A nanobody against a Deinococcus thioesterase domain protein

An arginine on a beta strand is the landmark of this site on a thioesterase domain-containing protein from Deinococcus. Nearby lie two acidic residues, a short helix bearing alanines, and a basic tail. The binder is a nanobody, and both chains are numbered sequentially, with no antibody scheme. All structures and binding effects described here are computed rather than measured.

Target sequence: MSQSAAVTPAASRLPALNWEDASRSVIQLRYGDLDAMGHVNNARYAEFLEVGRMALSREVGGGADDRSVLARLEINYVRDIRQGQEVAVDTLIERVGRTSWTSVALIRADGVPCAFARSVQVRVDEQGAPRALPEDFAARVAHRSVR

Starting binder: EVQLVESGGGLVQAGDSLRLSCTASGRISSNAYMAWFRQAPGKEREFVSVISWKKGKTDYADSVRGRFSISADSAKNTVYLQMNSLKPEDTAVYYCAVINFYSDGDERSVSIDVHWGQGTQVTVSS

At the start, the binder's CDR3 loop meets the target's strand at Arg95 and Val96 and covers its Ala138, Ala139 and Ala142. CDR1 and CDR2 face the target's Glu135, Asp136 and Arg140, while framework residues also reach its His143 and Arg144. Every replacement is made in the binder, and each design is built on and compared with the running best.

In our computational screen, tyrosine 33 to aspartate, in CDR1, is predicted to weaken binding greatly. Tyr33 lies against the target's Asp136 and Ala139 and hydrogen-bonds to the backbone of its Glu135. The variant cannot be placed reliably, probably because it trades a broad ring for a negative charge beside two acids.

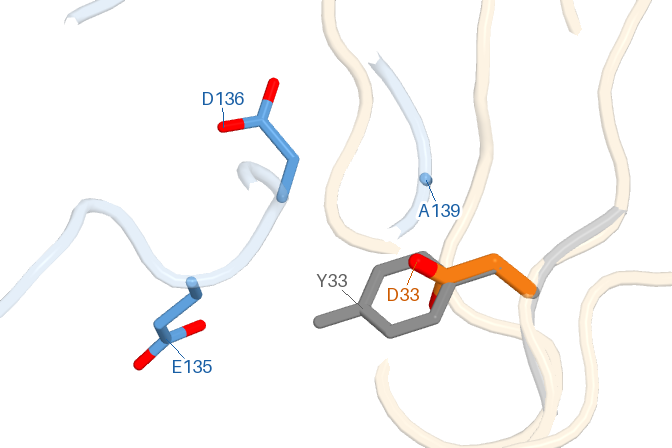
Tyrosine 33 to aspartate, overlaid on the earlier pose, with the old side chain gray, the new one orange, and the target's Glu135, Asp136 and Ala139 blue. Each close-up shows one of several predicted models, with close polar atoms joined by dashes; the text goes by what most predictions agree on, which may be fewer bonds.

According to the prediction, aspartate 106 to tyrosine, arginine 108 to lysine and valine 114 to glutamate, all in CDR3, make the binder much worse at holding the target. Asp106 and Arg108 only graze the target, whereas Val114 rests on its Ala142. No dependable pose emerges. A charge at that nonpolar contact is a plausible cause, though the replacements are not separated.

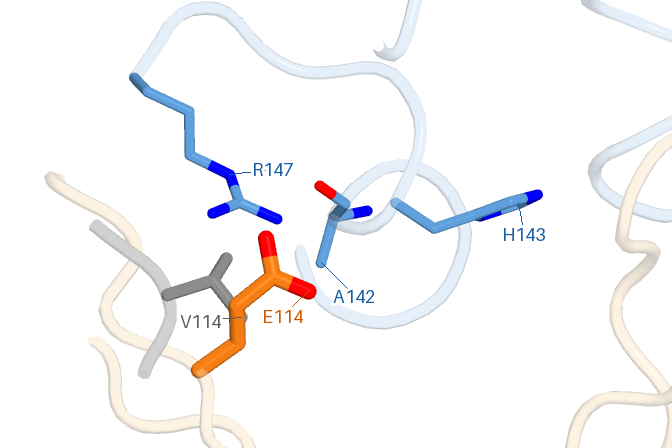
Valine 114 to glutamate, with the target's Ala142, His143 and Arg147.

The lysine 55 to asparagine variant, altered in CDR2, is expected to keep roughly the affinity of the running best. Both side chains only brush the target's Glu135, so the charge seems to contribute little here. Lys55 stays.

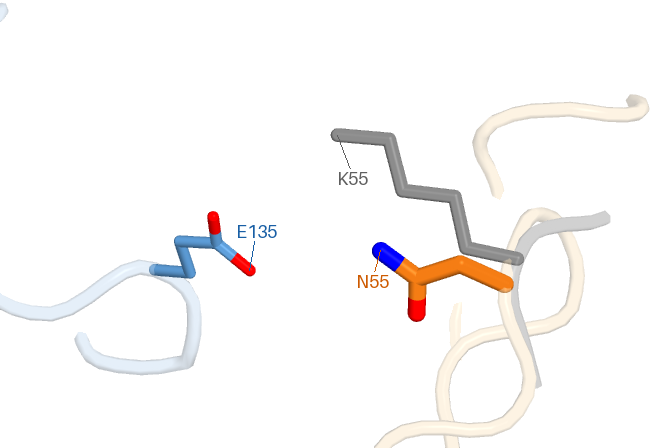
Lysine 55 to asparagine, with the target's Glu135.

In the screen, tyrosine 33 to phenylalanine with arginine 108 to asparagine is predicted to strengthen binding. Phe33 gives up the hydrogen bond but lies against the target's Glu135, Asp136 and Ala139, suggesting that the ring matters more than the hydroxyl. Asn108, like the arginine, hardly reaches the target's Gly97 and Arg98. Neither replacement can be credited alone, and both enter the running best.

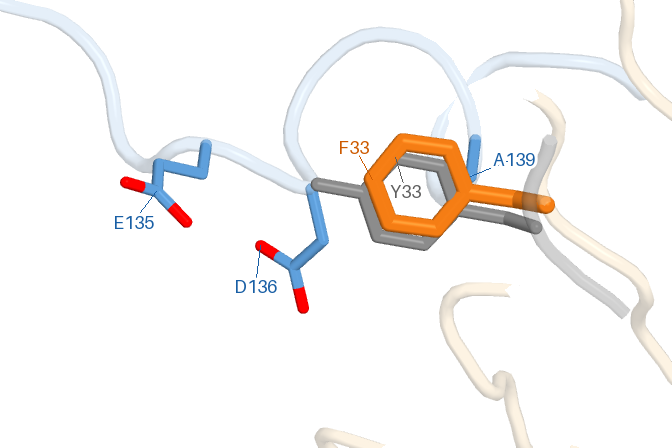
Tyrosine 33 to phenylalanine, with the target's Glu135, Asp136 and Ala139.

By the prediction, serine 109 to glycine, in CDR3, makes the binder worse at holding the target. Ser109 hydrogen-bonds to the target's Arg95 through both side chain and backbone. Glycine keeps neither bond, and the binder's Ser111 also lets go of that arginine. A new backbone bond from the binder's Asn108 to the target's Arg98 apparently does not compensate.

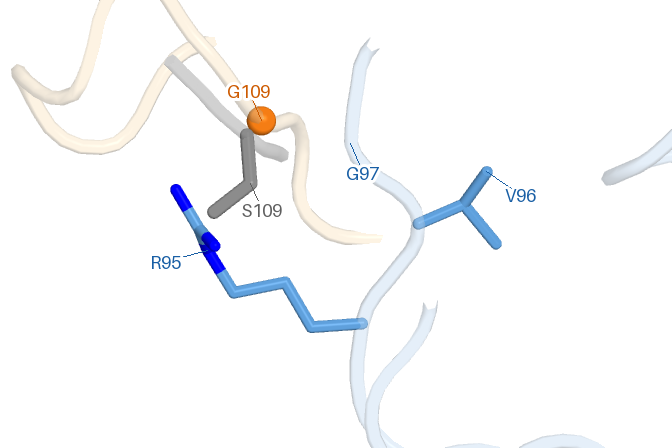
Serine 109 to glycine, with the target's Arg95, Val96 and Gly97.

The variant with valine 50 to isoleucine, in CDR2, and phenylalanine 101 to leucine, in CDR3, is expected to lose affinity. Residue 50 shifts from the target's Asp136 to its Ala139 and Arg140, while Leu101 still touches its Ala138. The binder's Asp104, Ser109 and Ser111 each lose a polar link to the target's Arg95, so the cost may lie in a disturbed CDR3.

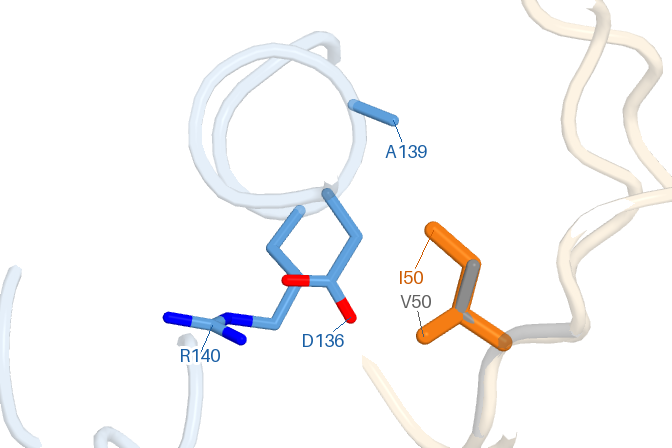
Valine 50 to isoleucine, with the old binder overlaid on the new pose beside the target's Asp136, Ala139 and Arg140.

In our screen, isoleucine 112 to valine, in CDR3, is predicted to weaken binding. Isoleucine spans the target's Val96, Ala138 and Ser145, but valine, one carbon smaller, reaches only Val96. Hydrogen bonds from the binder's Ser109 backbone and Ser111 to the target's Arg95 also disappear. The longer side chain probably helps seat the loop.

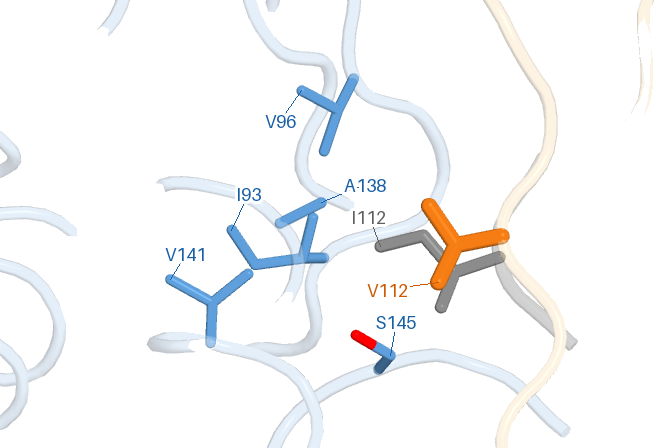
Isoleucine 112 to valine, with the target's Ile93, Val96, Ala138, Val141 and Ser145.

According to the prediction, isoleucine 99 to glutamate, in CDR3, with serine 109 to glycine makes the binder much worse at holding the target. Ile99 sits on the target's Ala139 and Ser109 binds its Arg95, and without them no reliable pose is found. Glycine alone does less harm, which suggests that a carboxylate against the alanine surface adds to the loss.

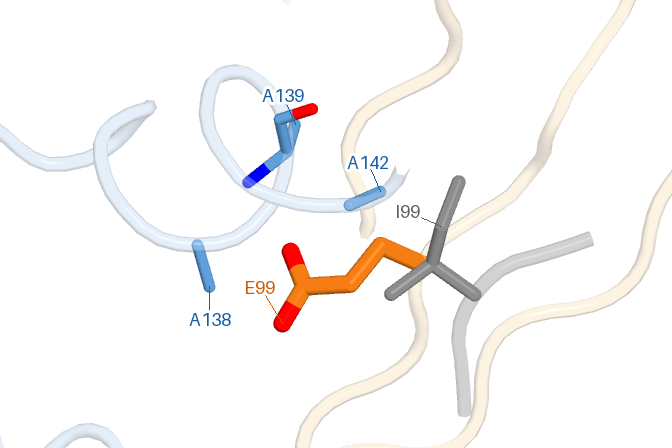
Isoleucine 99 to glutamate, with the target's Ala138, Ala139 and Ala142.

The variant combining valine 50 to phenylalanine, aspartate 104 to serine and valine 114 to alanine is expected to lose much of its affinity. The original residues touch the target's Asp136, form a salt bridge with its Arg95 and cover its Ala142, respectively. The new pose is uncertain, and crowding, the missing charge or reduced packing could each be responsible.

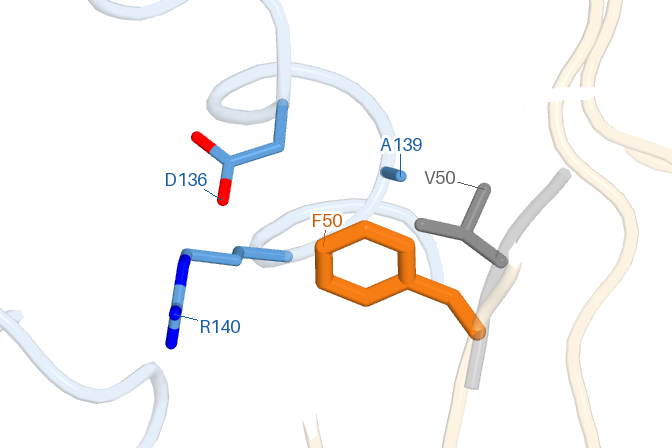
Valine 50 to phenylalanine, with the target's Asp136, Ala139 and Arg140.

In the screen, isoleucine 99 to tyrosine is predicted to weaken binding sharply. Isoleucine fits against the target's Ala139, whereas the tyrosine variant finds no convincing placement. The large ring probably lacks room against the helix.

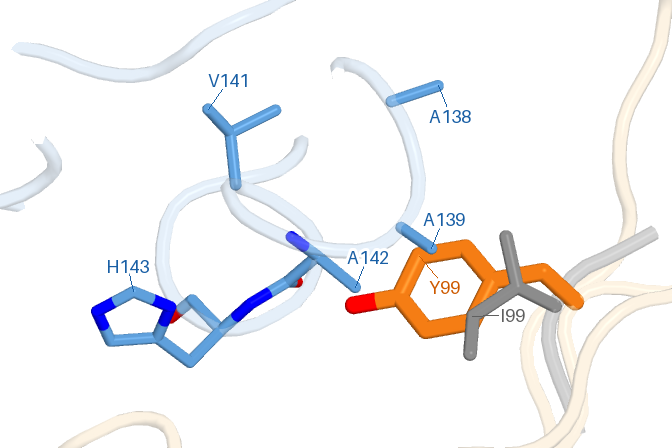
Isoleucine 99 to tyrosine, overlaid on the earlier pose, with the target's Ala138, Ala139, Val141, Ala142 and His143.

By the prediction, valine 110 to proline, in CDR3, makes the binder no better or worse at holding the target. Val110 forms a backbone hydrogen bond with the target's Val96, while proline, which has no amide hydrogen, makes no lasting contact. The binder's Asp104 and Ser109 also lose their bonds to the target's Arg95. New contacts from the binder's Phe101 and Ser111 to the target's Val96 may offset this. Val110 stays.

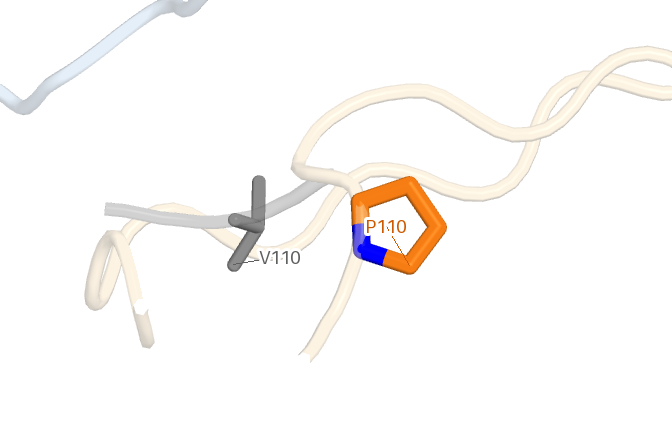
Valine 110 to proline, with the old binder overlaid on the new pose and no target residue near enough to draw.

The valine 110 to tyrosine variant is expected to gain a great deal of affinity. It keeps the backbone bond to the target's Val96. The binder's Ile99 now reaches the target's Ala138, and its Ile112 moves from that alanine to the target's Ile93. These small shifts do not explain so large a gain. Tyr110 joins the running best.

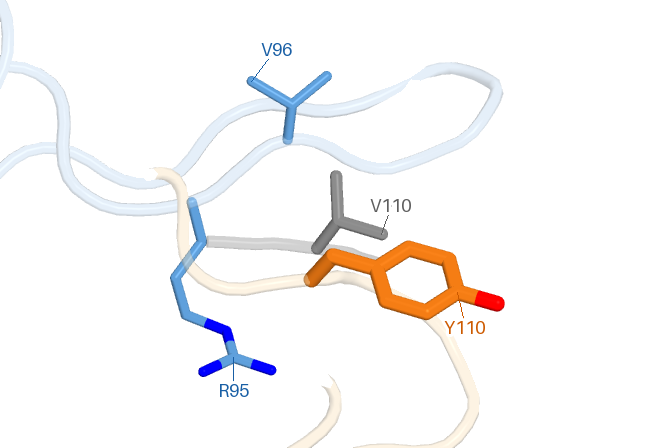
Valine 110 to tyrosine, with the target's Arg95 and Val96.

In our screen, aspartate 59 to asparagine, in CDR2, with isoleucine 99 to valine and serine 111 to leucine, in CDR3, is predicted to strengthen binding. Asp59 forms a salt bridge with the target's Arg140 but sits near the like charge of its Asp136. Neutral Asn59 gives up the bridge and hydrogen-bonds to Asp136. Val99 keeps only Ala139 of the target's three alanines, and Leu111 trades a hydrogen bond to the target's Arg95 for packing along Glu94 and Arg95. Less repulsion and new packing may both help, and all three replacements enter the running best.

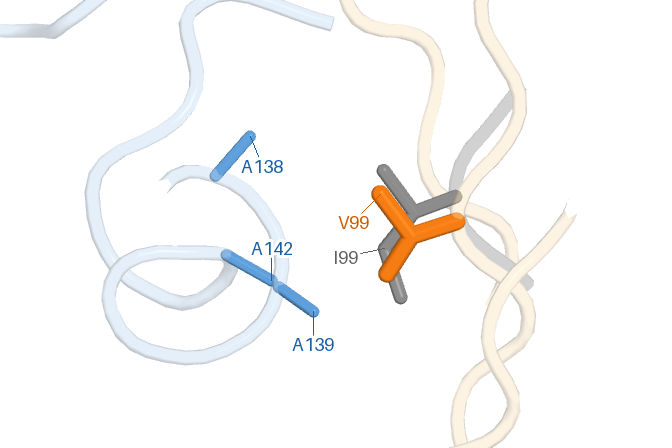
Isoleucine 99 to valine, with the target's Ala138, Ala139 and Ala142.

According to the prediction, lysine 55 to glycine, aspartate 113 to threonine and valine 114 to threonine make the binder much worse at holding the target. In the running best, Lys55 now forms a salt bridge with the target's Glu135, and Asp113 one with its Arg147. Val114 covers the target's Ala142 and shares a backbone bond with Arg147. The variant has no trustworthy pose, perhaps because it removes both charges while making a nonpolar contact polar.

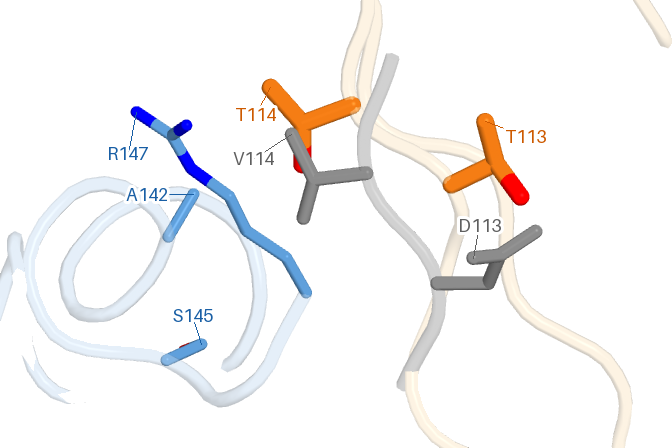
Aspartate 113 to threonine and valine 114 to threonine, with the target's Ala142, Ser145 and Arg147.

The variant with phenylalanine 33 to arginine, valine 50 to glutamate and aspartate 113 to glutamate is expected to lose much of its affinity. Arg33 hydrogen-bonds to the backbone of the target's Glu135 but lacks the ring's packing. Glu50, like valine, touches the target's Asp136, now with a like charge, and Glu113 loses the salt bridge to its Arg147. The binder's Lys55 and Asn59 also lose their bonds to the target's two acids. The damage may be shared among these changes.

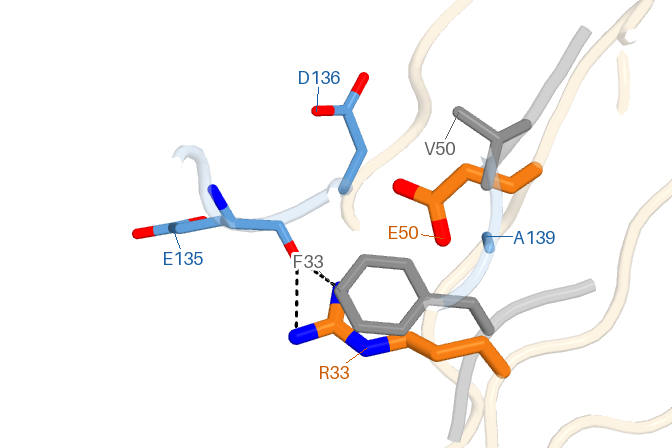
Phenylalanine 33 to arginine and valine 50 to glutamate, with the target's Glu135, Asp136 and Ala139.

The best design overall carries Phe33, Asn59, Val99, Asn108, Tyr110 and Leu111. It is predicted to bind far better than the starting nanobody, with a confidently modelled interface.

Final binder: EVQLVESGGGLVQAGDSLRLSCTASGRISSNAFMAWFRQAPGKEREFVSVISWKKGKTNYADSVRGRFSISADSAKNTVYLQMNSLKPEDTAVYYCAVVNFYSDGDENSYLIDVHWGQGTQVTVSS

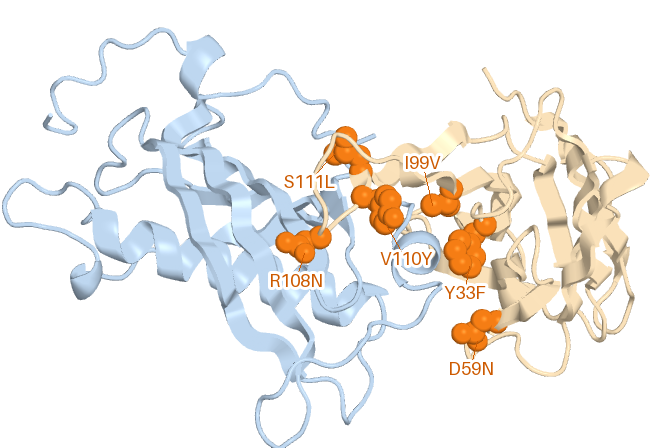
The final complex, with the target pale blue, the binder pale orange, and side chains that differ from the start as orange spheres.

The predictions favor a binder whose CDR3 lies along the target's strand from Glu94 to Val96, with Asp104, Asp106 and Ser109 engaging the target's Arg95. Tyrosine at binder position 110 gives the clearest single gain, and isoleucine outperforms valine at 112. The target's alanines appear to suit compact nonpolar side chains at binder positions 99 and 114, with phenylalanine at 101. Facing the target's Glu135 and Asp136, the favored binder has an aromatic ring at 33, valine at 50, lysine at 55 and a neutral amide at 59. Its Asp113 and Glu44 pair with the target's Arg147 and Arg144, and its framework rings cover the target's Arg140 and His143.

The predictions discourage aspartate at binder position 33, a bulky ring at 99 and glycine at 109. Less certainly, because these changes occur only in combinations, they argue against charges at 99 and 114, arginine at 33, larger side chains at 50, and replacing Asp113.